The target is a DUF1697 domain-containing protein from Kordiimonadales, possibly one domain of a longer chain. Its site spans several loops and the neighbouring strands and helices.

Target sequence: MTVWIALFRGINVGGNNIVPMKELRTLLEGIGFSGVQTYIQSGNAVFSSSETSAEKIRTLILKSVEEKFGFTTKIMMLQRDELEAAVSANPFPEGEADPKMLHLFFLGARPENTDLAVFDQWKKDSESIALIGDVFYLHAREGIGRSKTAERAERLLAVSATARNWRSSCKILELAQSV

Starting binder, a 74-residue minibinder: MIKFSALEKNLLQEFQEMLETPDEDDDEDDKEGYKKYYQDFIAFYDKVKDDPLADEATLKFFQSFQQKFQKLLR

Predicted starting complex, target first:
């Protein structure tokens, strides 16, 4: 049995792509996943399965979501150990006291270009960035709502990214550890 | 219906994450952070109110968030 984490992107946003969390849990249980729990409306699901292929799990969930709700979404798949490693590797421990201003961008692929100097024209002096493994870390002391760094991360890294703040990342890991 | 940019979608997702499950201790320590997020939210909501593509579902979504922010900032 493997403990999986599915991070949805773009559901329940601005009245669009509506997925009630109870219905999402029921959908995941209907696929055959065990210990299904969800956290907040952005769609953070934890569950266990004997399946070891992230791609197979992603495909099953996406197909079921499209059949039930009529739209296509994106899902970042992580194993519990991957999220645990990402949390443990946090290069900005000062941001843990400011957990809504520290963000983890979970990347869909390994970036080919790891030179973060491409962010220099966009990054504010108040922001700190790091790329460790497949996670881009941003400590934006003034928030990310108007951060050009956050806005351009996918484009400059040339990979898809799903962002969660530090508080959410730790809560999702806690749920995954309780499965 | 309105199409939100990638940054706007991420911002809305963060508002949702902030509003749904604050720890009691986080609420006390994070009131200044909530005020900053509320300022960003109001600026965004003002833009949405003026958009001719804003439908009833979108406006109800933002009204729900505003009510949650106001409760947190009491």
């Amino acid at each position: 049995m493997t403990v999986w984490i599915a991070l949805f992107r773009g559901i329940n946003v601005g009245g669009n792509n509506i997925v009630p969390m109870k219905e999402l849990r029921t959908l995941l249980e209907g696929i055959g996943f065990s210990g299904v729990q969800t956290y907040i409306q952005s769609g953070n699901a934890v569950f266990s399965s004997s399946e070891t292929s992230a791609e197979k799990i992603r495909t099953l969930i996406l197909k079921s979501v499209e059949e039930k709700f009529g739209f296509t979404t994106k899902i970042m798949m992580l194993q519990r150990d991957e999220l645990e490693a990402a949390v443990s590797a946090n290069p900005f421990p000062e941001g843990e006291a400011d957990p809504k201003m520290l963000h983890l961008f979970f990347l869909g692929a390994r970036p080919e270009n790891t030179d973060l100097a491409v962010f220099d024209q966009w990054k504010k002096d108040s922001e700190s960035i790091a790329l460790i493994g497949d996670v881009f870390y941003l400590h934006a002391r003034e928030g990310i709502g108007r951060s050009k760094t956050a806005e351009r991360a996918e484009r400059l890294l040339a990979v898809s990214a799903t962002a969660r703040n530090w508080r959410s990342s730790c809560k999702i890991l806690e749920l995954a550890q309780s499965v | 219906m309105i199409k939100f940019s990638a940054l706007e979608k991420n911002l809305l997702q963060e508002f949702q994450e902030m509003l749904e499950t604050p720890d009691e201790d986080d609420d006390e320590d994070d009131k200044e952070g909530y005020k900053k997020y509320y300022q960003d939210f109001i600026a965004f909501y003002d833009k949405v109110k003026d958009d001719p593509l804003a439908d009833e579902a979108t406006l109800k979504f933002f009204q729900s968030f505003q009510q949650k922010f106001q409760k947190l900032l009491r």

All structures and binding changes here are computed predictions, not laboratory observations. Each candidate carries mutations in the binder and is compared with the reference, the best design so far, beginning with the starting binder.

## Candidate 1

Is Met1Leu + Asp30Gln + Tyr37Phe predicted to improve on the reference?

Result: No, it is a large step backward. In the reference, Met1 rests against target Asn16, Asp30 forms a salt bridge with target Lys100, and Tyr37 hydrogen-bonds to that lysine's backbone. The candidate has no reliable pose. Removing a charge and a hydroxyl may loosen the hold on Lys100, but the mutations are not separated here.

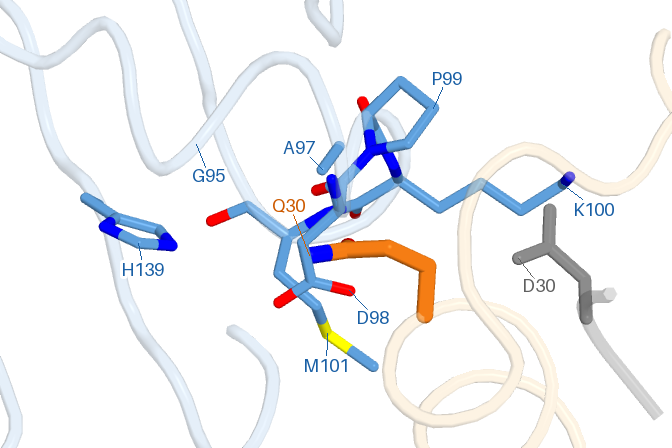
Asp30Gln in the reference pose near target Asp98, Lys100 and Met101, with the old side chain gray, the new one orange and target residues blue. Throughout, dashed lines are the polar contacts of just the one model drawn; some don't hold up in repeat predictions, and the text doesn't count them.

## Candidate 2

Is Leu12Glu + Glu17Asn + Tyr37Lys an upgrade for predicted binding?

Result: No, it is a major downgrade. Leu12 had packed against target Val13, Glu17 had paired with target Arg164, and Tyr37 had bonded to the target's Lys100 backbone. No dependable pose emerges. A charge beside valine, the missing acid or a lysine facing lysine could each contribute.

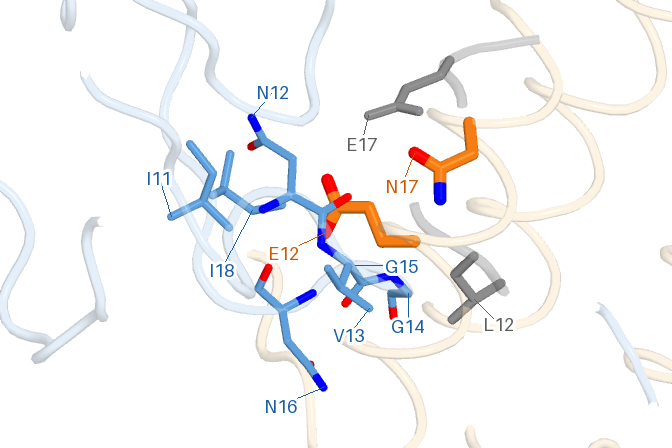
Glu17Asn and Leu12Glu in the reference pose, with target Asn12, Val13 and Gly14.

## Candidate 3

Does Gln13Glu + Asp30Ser + Tyr34Arg leave predicted binding increased, decreased or unchanged?

Result: Decreased. Gln13, in the first helix, had touched target Ser42, while Asp30 and, faintly, Tyr34 had met target Lys100. The new pose is uncertain, but removing an acid and adding a base near that lysine is plausibly unfavorable.

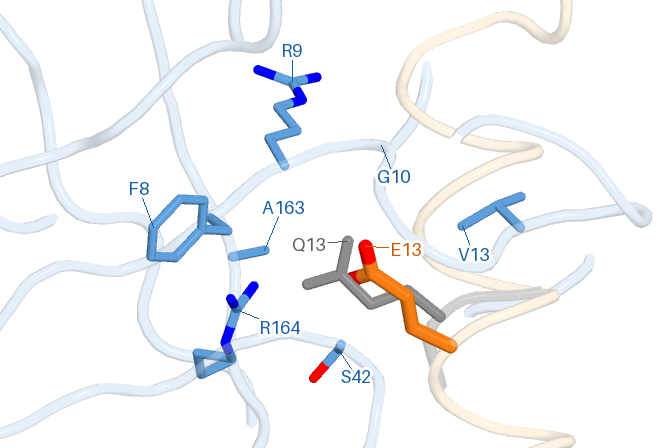
Gln13Glu with target Arg9, Ser42 and Arg164.

## Candidate 4

What happens to predicted binding with Glu14Asp?

Result: It likely goes up. Glu14, in the first helix, only grazes target His103 and Ile144. Asp14 packs against His103 and hydrogen-bonds to it and to target Asn165. The charge is unchanged, so the shorter side chain probably positions the carboxylate better. Binder Phe4, Leu7 and Gln13 also gain contacts. This candidate becomes the reference.

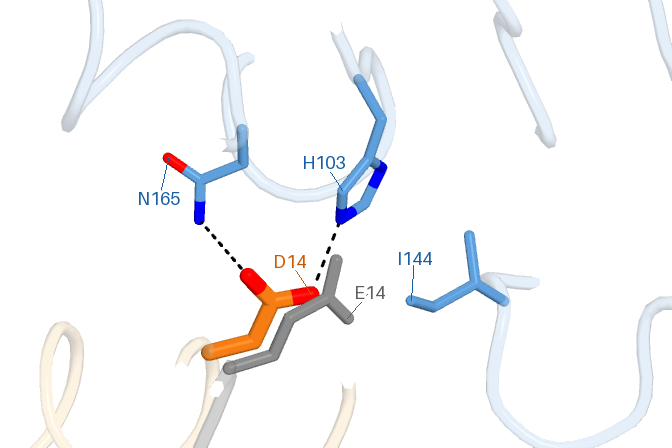
Glu14Asp with target His103, Ile144 and Asn165.

## Candidate 5

Would Asp40Lys be expected to improve on the reference?

Result: No, it falls far behind. Asp40, in the second helix, lies against target Gly145 and forms a salt bridge with target Arg146. Lysine leaves no convincing pose, probably because attraction to the arginine turns into repulsion.

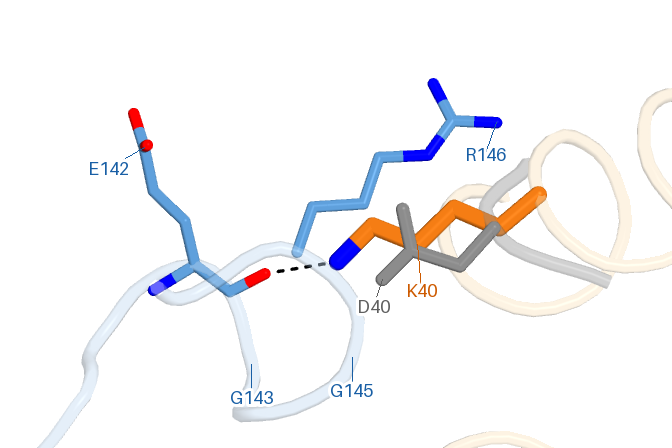
Asp40Lys with target Gly145 and Arg146.

## Candidate 6

Is Met1His + Ala6Glu + Phe61His a predicted upgrade?

Result: No, it is a downgrade. His1 sits closer to target Asn16 than Met1 did, and His61 extends the contact with target Gly14 to Gly15. Glu6 bridges to target Arg9, which alanine only brushed, but also approaches the like-charged target Glu154. That repulsion, or losing the bond from binder Asp14 to target Asn165, may outweigh the gains.

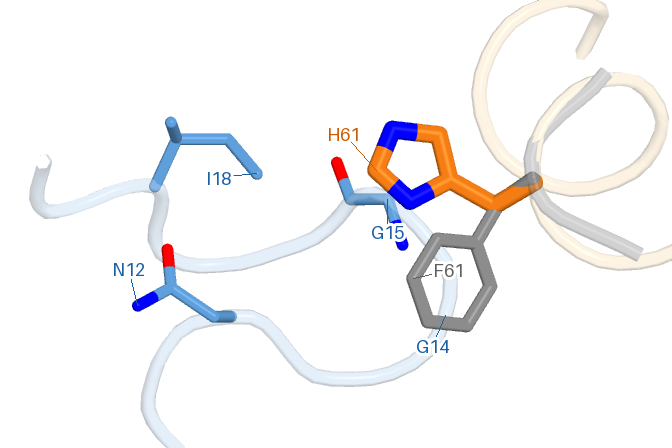
Phe61His with target Asn12, Gly14 and Gly15.

## Candidate 7

Is predicted binding increased, decreased or unchanged by Asn10Phe + Glu17Phe + Glu20Tyr?

Result: Greatly decreased. In this reference, Asn10 has only marginal contacts, Glu17 bonds to target Asn165 and Arg167, and Glu20 hydrogen-bonds to the target's Gln41 backbone. With aromatic rings in their place, no pose can be trusted. Added bulk and lost polar partners are both possible causes.

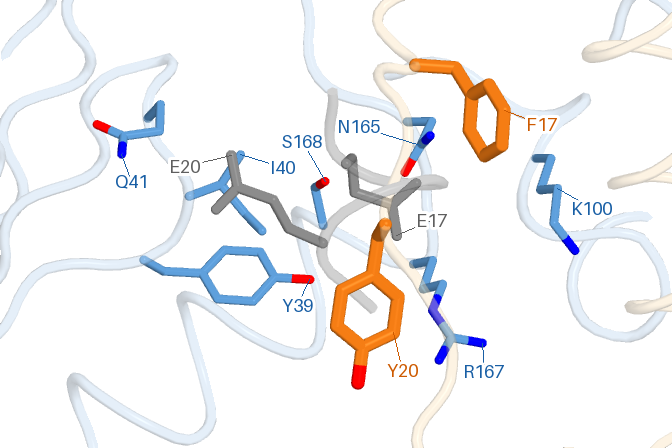
Glu20Tyr and Glu17Phe in the reference pose, with target Ile40, Gln41, Asn165 and Arg167.

## Candidate 8

How does predicted binding respond to Ala43Leu?

Result: It likely goes down. Ala43, in the second helix, hardly reaches target Arg146, whereas leucine packs against it. Binder Glu17 also gains contact with target Ile40. These added contacts do not explain the decline.

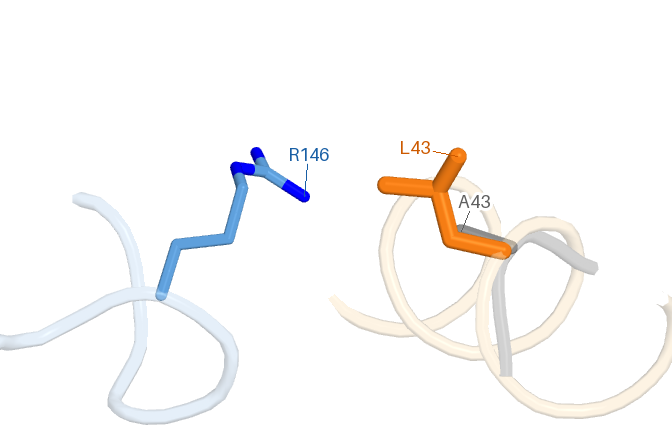
Ala43Leu with target Arg146.

## Candidate 9

Is Leu7Arg + Asp14His + Tyr37Phe predicted to beat the reference?

Result: No, it is a step backward. The binder adopts a different pose. Arg7 has no stable contact where leucine packed against target Ile144, Ala150 and Glu151. His14 leaves target His103 and Asn165 for Asn12, Ile18 and Gln41, and Phe37 moves from the target's Lys100 to its Gly14, Gly15 and Ile18. Several anchors change together, so none can be singled out.

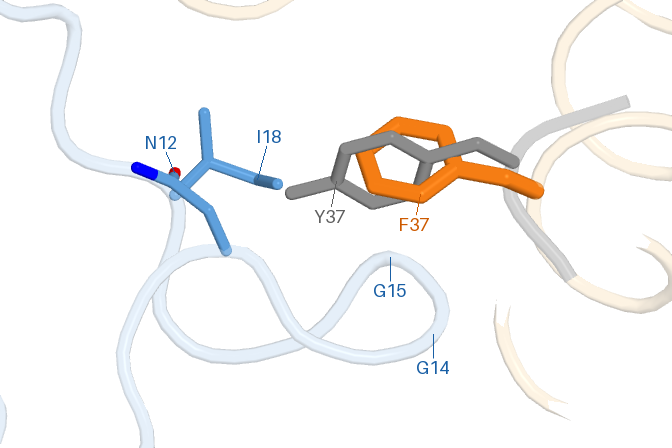
Tyr37Phe with target Gly14, Gly15 and Ile18, the reference laid onto the candidate's pose.

## Candidate 10

Does Gln13Asn + Asp14Leu + Gln16Tyr upgrade predicted binding?

Result: No, it is a downgrade. The pose shifts again. Asn13 meets target Pro20 instead of Ser42 and Arg164, and Tyr16 loses glutamine's contact with target Ile40 and Gln41. Leu14, unable to make aspartate's hydrogen bonds, lands where His14 did. Both shifted candidates lack Asp14, suggesting that it helps set the pose.

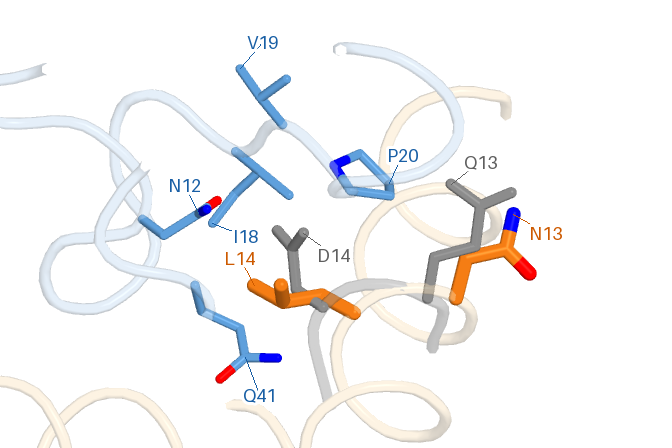
Asp14Leu and Gln13Asn with target Asn12, Ile18, Pro20 and Gln41, the reference laid onto the candidate's pose.

## Candidate 11

With Asp30Gln, is predicted binding increased, decreased or unchanged?

Result: Sharply decreased. Neutral glutamine cannot keep the salt bridge from the second helix to target Lys100, and no reliable pose remains. This isolates one mutation from candidate 1 and suggests that the charge matters, though glutamine is also longer.

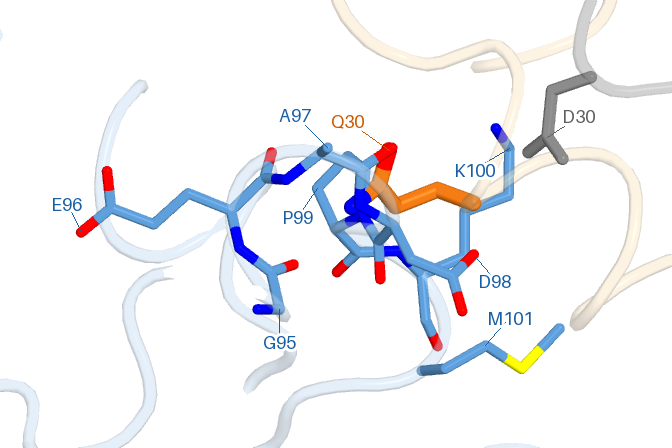
Asp30Gln in the reference pose, with target Asp98, Lys100 and Met101.

## Candidate 12

What happens to predicted binding with Asp25Glu + Asp30Leu + Phe61His?

Result: It likely drops steeply. Asp25, in a loop, had engaged target Arg167 and Lys171, and Phe61 had rested on target Gly14. The candidate cannot be placed with confidence. Leu30 again removes the partner of target Lys100, which may be enough, although the other mutations could contribute.

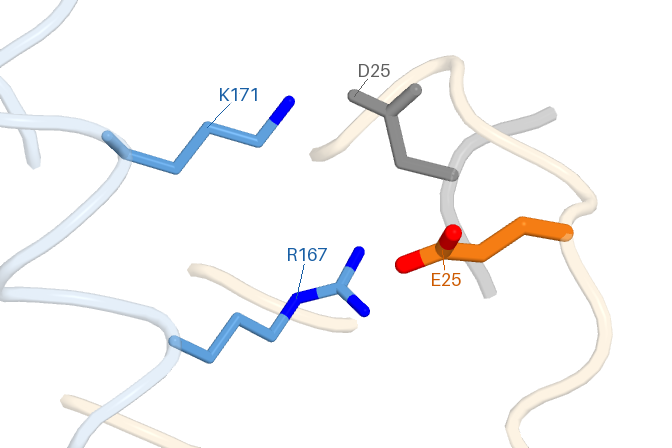
Asp25Glu in the reference pose, with target Arg167 and Lys171.

## Candidate 13

Is Met1Arg + Leu7Phe + Phe61Tyr expected to improve on the reference?

Result: Yes, it is an improvement. Arg1 packs against target Asn16, which Met1 only skimmed. Phe7 keeps leucine's contacts with target Ala150 and Glu151 but loses Ile144. Tyr61, in the third helix, spreads from target Gly14 to Val13 and Gly15, where the exposed backbone may suit a flat ring. Binder Asn10 gains hydrogen bonds to the backbone of target Ala161 and Ala163, while binder Ile2, Phe4 and Gln13 lose contacts. The credit cannot be divided, and all three mutations enter the reference.

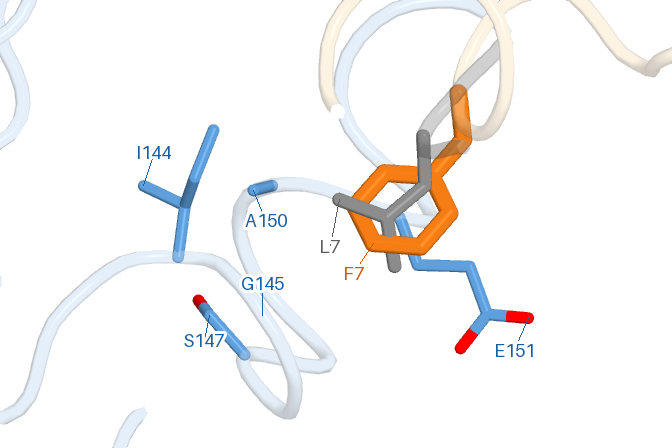
Leu7Phe with target Ile144, Ala150 and Glu151.

## Candidate 14

Is Glu20Arg an upgrade for predicted binding?

Result: No, it is a severe downgrade. Arg20, in the first helix, still touches target Ile40 but loses the packing and backbone hydrogen bond at target Gln41. Neighbouring binder Thr21 also parts from target Tyr39 and Ile40. A carboxylate can accept a hydrogen bond from a backbone amide and arginine's side chain cannot, which probably contributes.

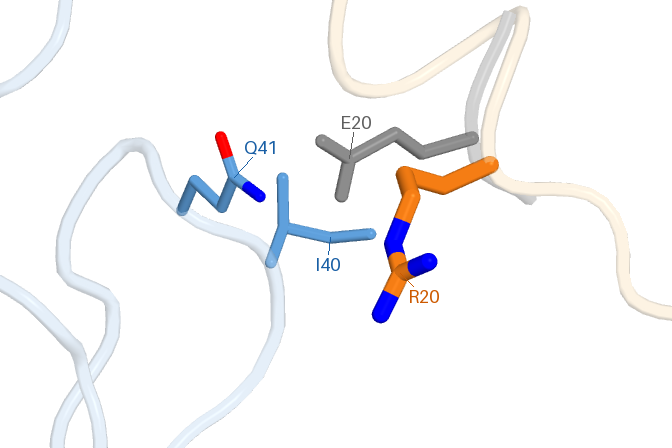
Glu20Arg with target Ile40 and Gln41.

## Candidate 15

Does Ala6Phe leave predicted binding increased, decreased or unchanged?

Result: Decreased. Where alanine makes little contact, the ring packs against target Arg9, Phe105, Glu154 and Ala161. Binder Phe7 and Asp14 gain contacts too, but Asn10 loses its bond to target Ala161 and Asp14 leaves target Ile144. The contacts give no clear explanation, though this and the Glu6 candidate both hint that space here is limited.

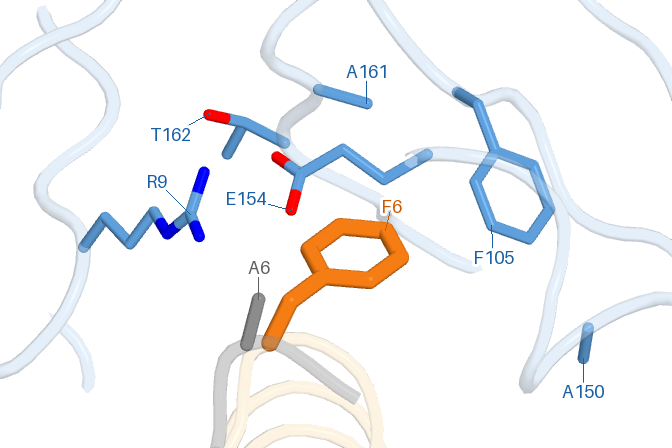
Ala6Phe with target Arg9, Phe105, Glu154 and Ala161.

## Candidate 16

What happens to predicted binding with Gly33Thr?

Result: It likely goes up. Gly33, in the second helix, scarcely meets target Met101, while threonine packs against both Lys100 and Met101. A small side chain seems to fill a gap beside this loop, and replacing glycine may also steady the helix. Binder Asp14 hydrogen-bonds to target Asn165 once more. This candidate becomes the reference.

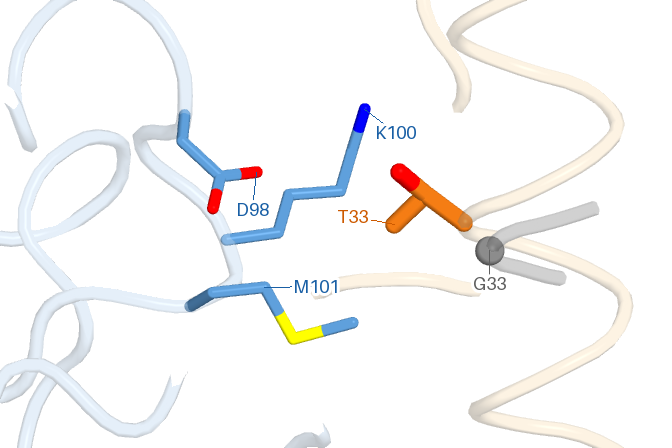
Gly33Thr with target Asp98, Lys100 and Met101.

## What the target wants

The best design carries Met1Arg + Leu7Phe + Glu14Asp + Gly33Thr + Phe61Tyr. It is predicted to bind far better than the starting binder, with a confidently modelled interface.

Final sequence: RIKFSAFEKNLLQDFQEMLETPDEDDDEDDKETYKKYYQDFIAFYDKVKDDPLADEATLKYFQSFQQKFQKLLR

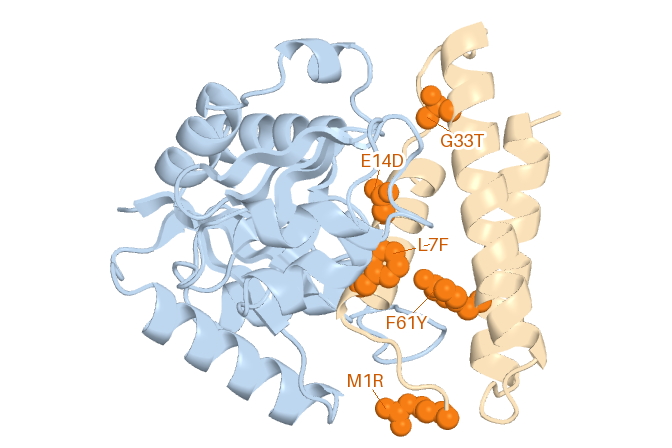
The final complex, with the target pale blue, the binder pale orange and side chains that differ from the start as orange spheres.

The predictions favor well-placed acids on the binder: a short Asp14 for target His103 and Asn165, Glu20 for the target's Gln41 backbone, and Asp40 for target Arg146. Glu17, changed only alongside other residues, bonds to target Ser42, Asn44, Arg164 and Ser168 in the final model. Asp30 is worth keeping, since every candidate lacking it fares worse, although Asp23 is the final partner of target Lys100.

Around these acids, the models favor Thr33 and Tyr37 against the target's Lys100 and Met101. The aromatic Phe7 by target Ala150 and Tyr61 on target Val13 to Gly15 are supported only as a group with Arg1. The predictions argue against reversing the charge at binder positions 20 or 40, neutralizing position 30, and adding bulk at 6 or 43, where extra contact comes with weaker predicted binding.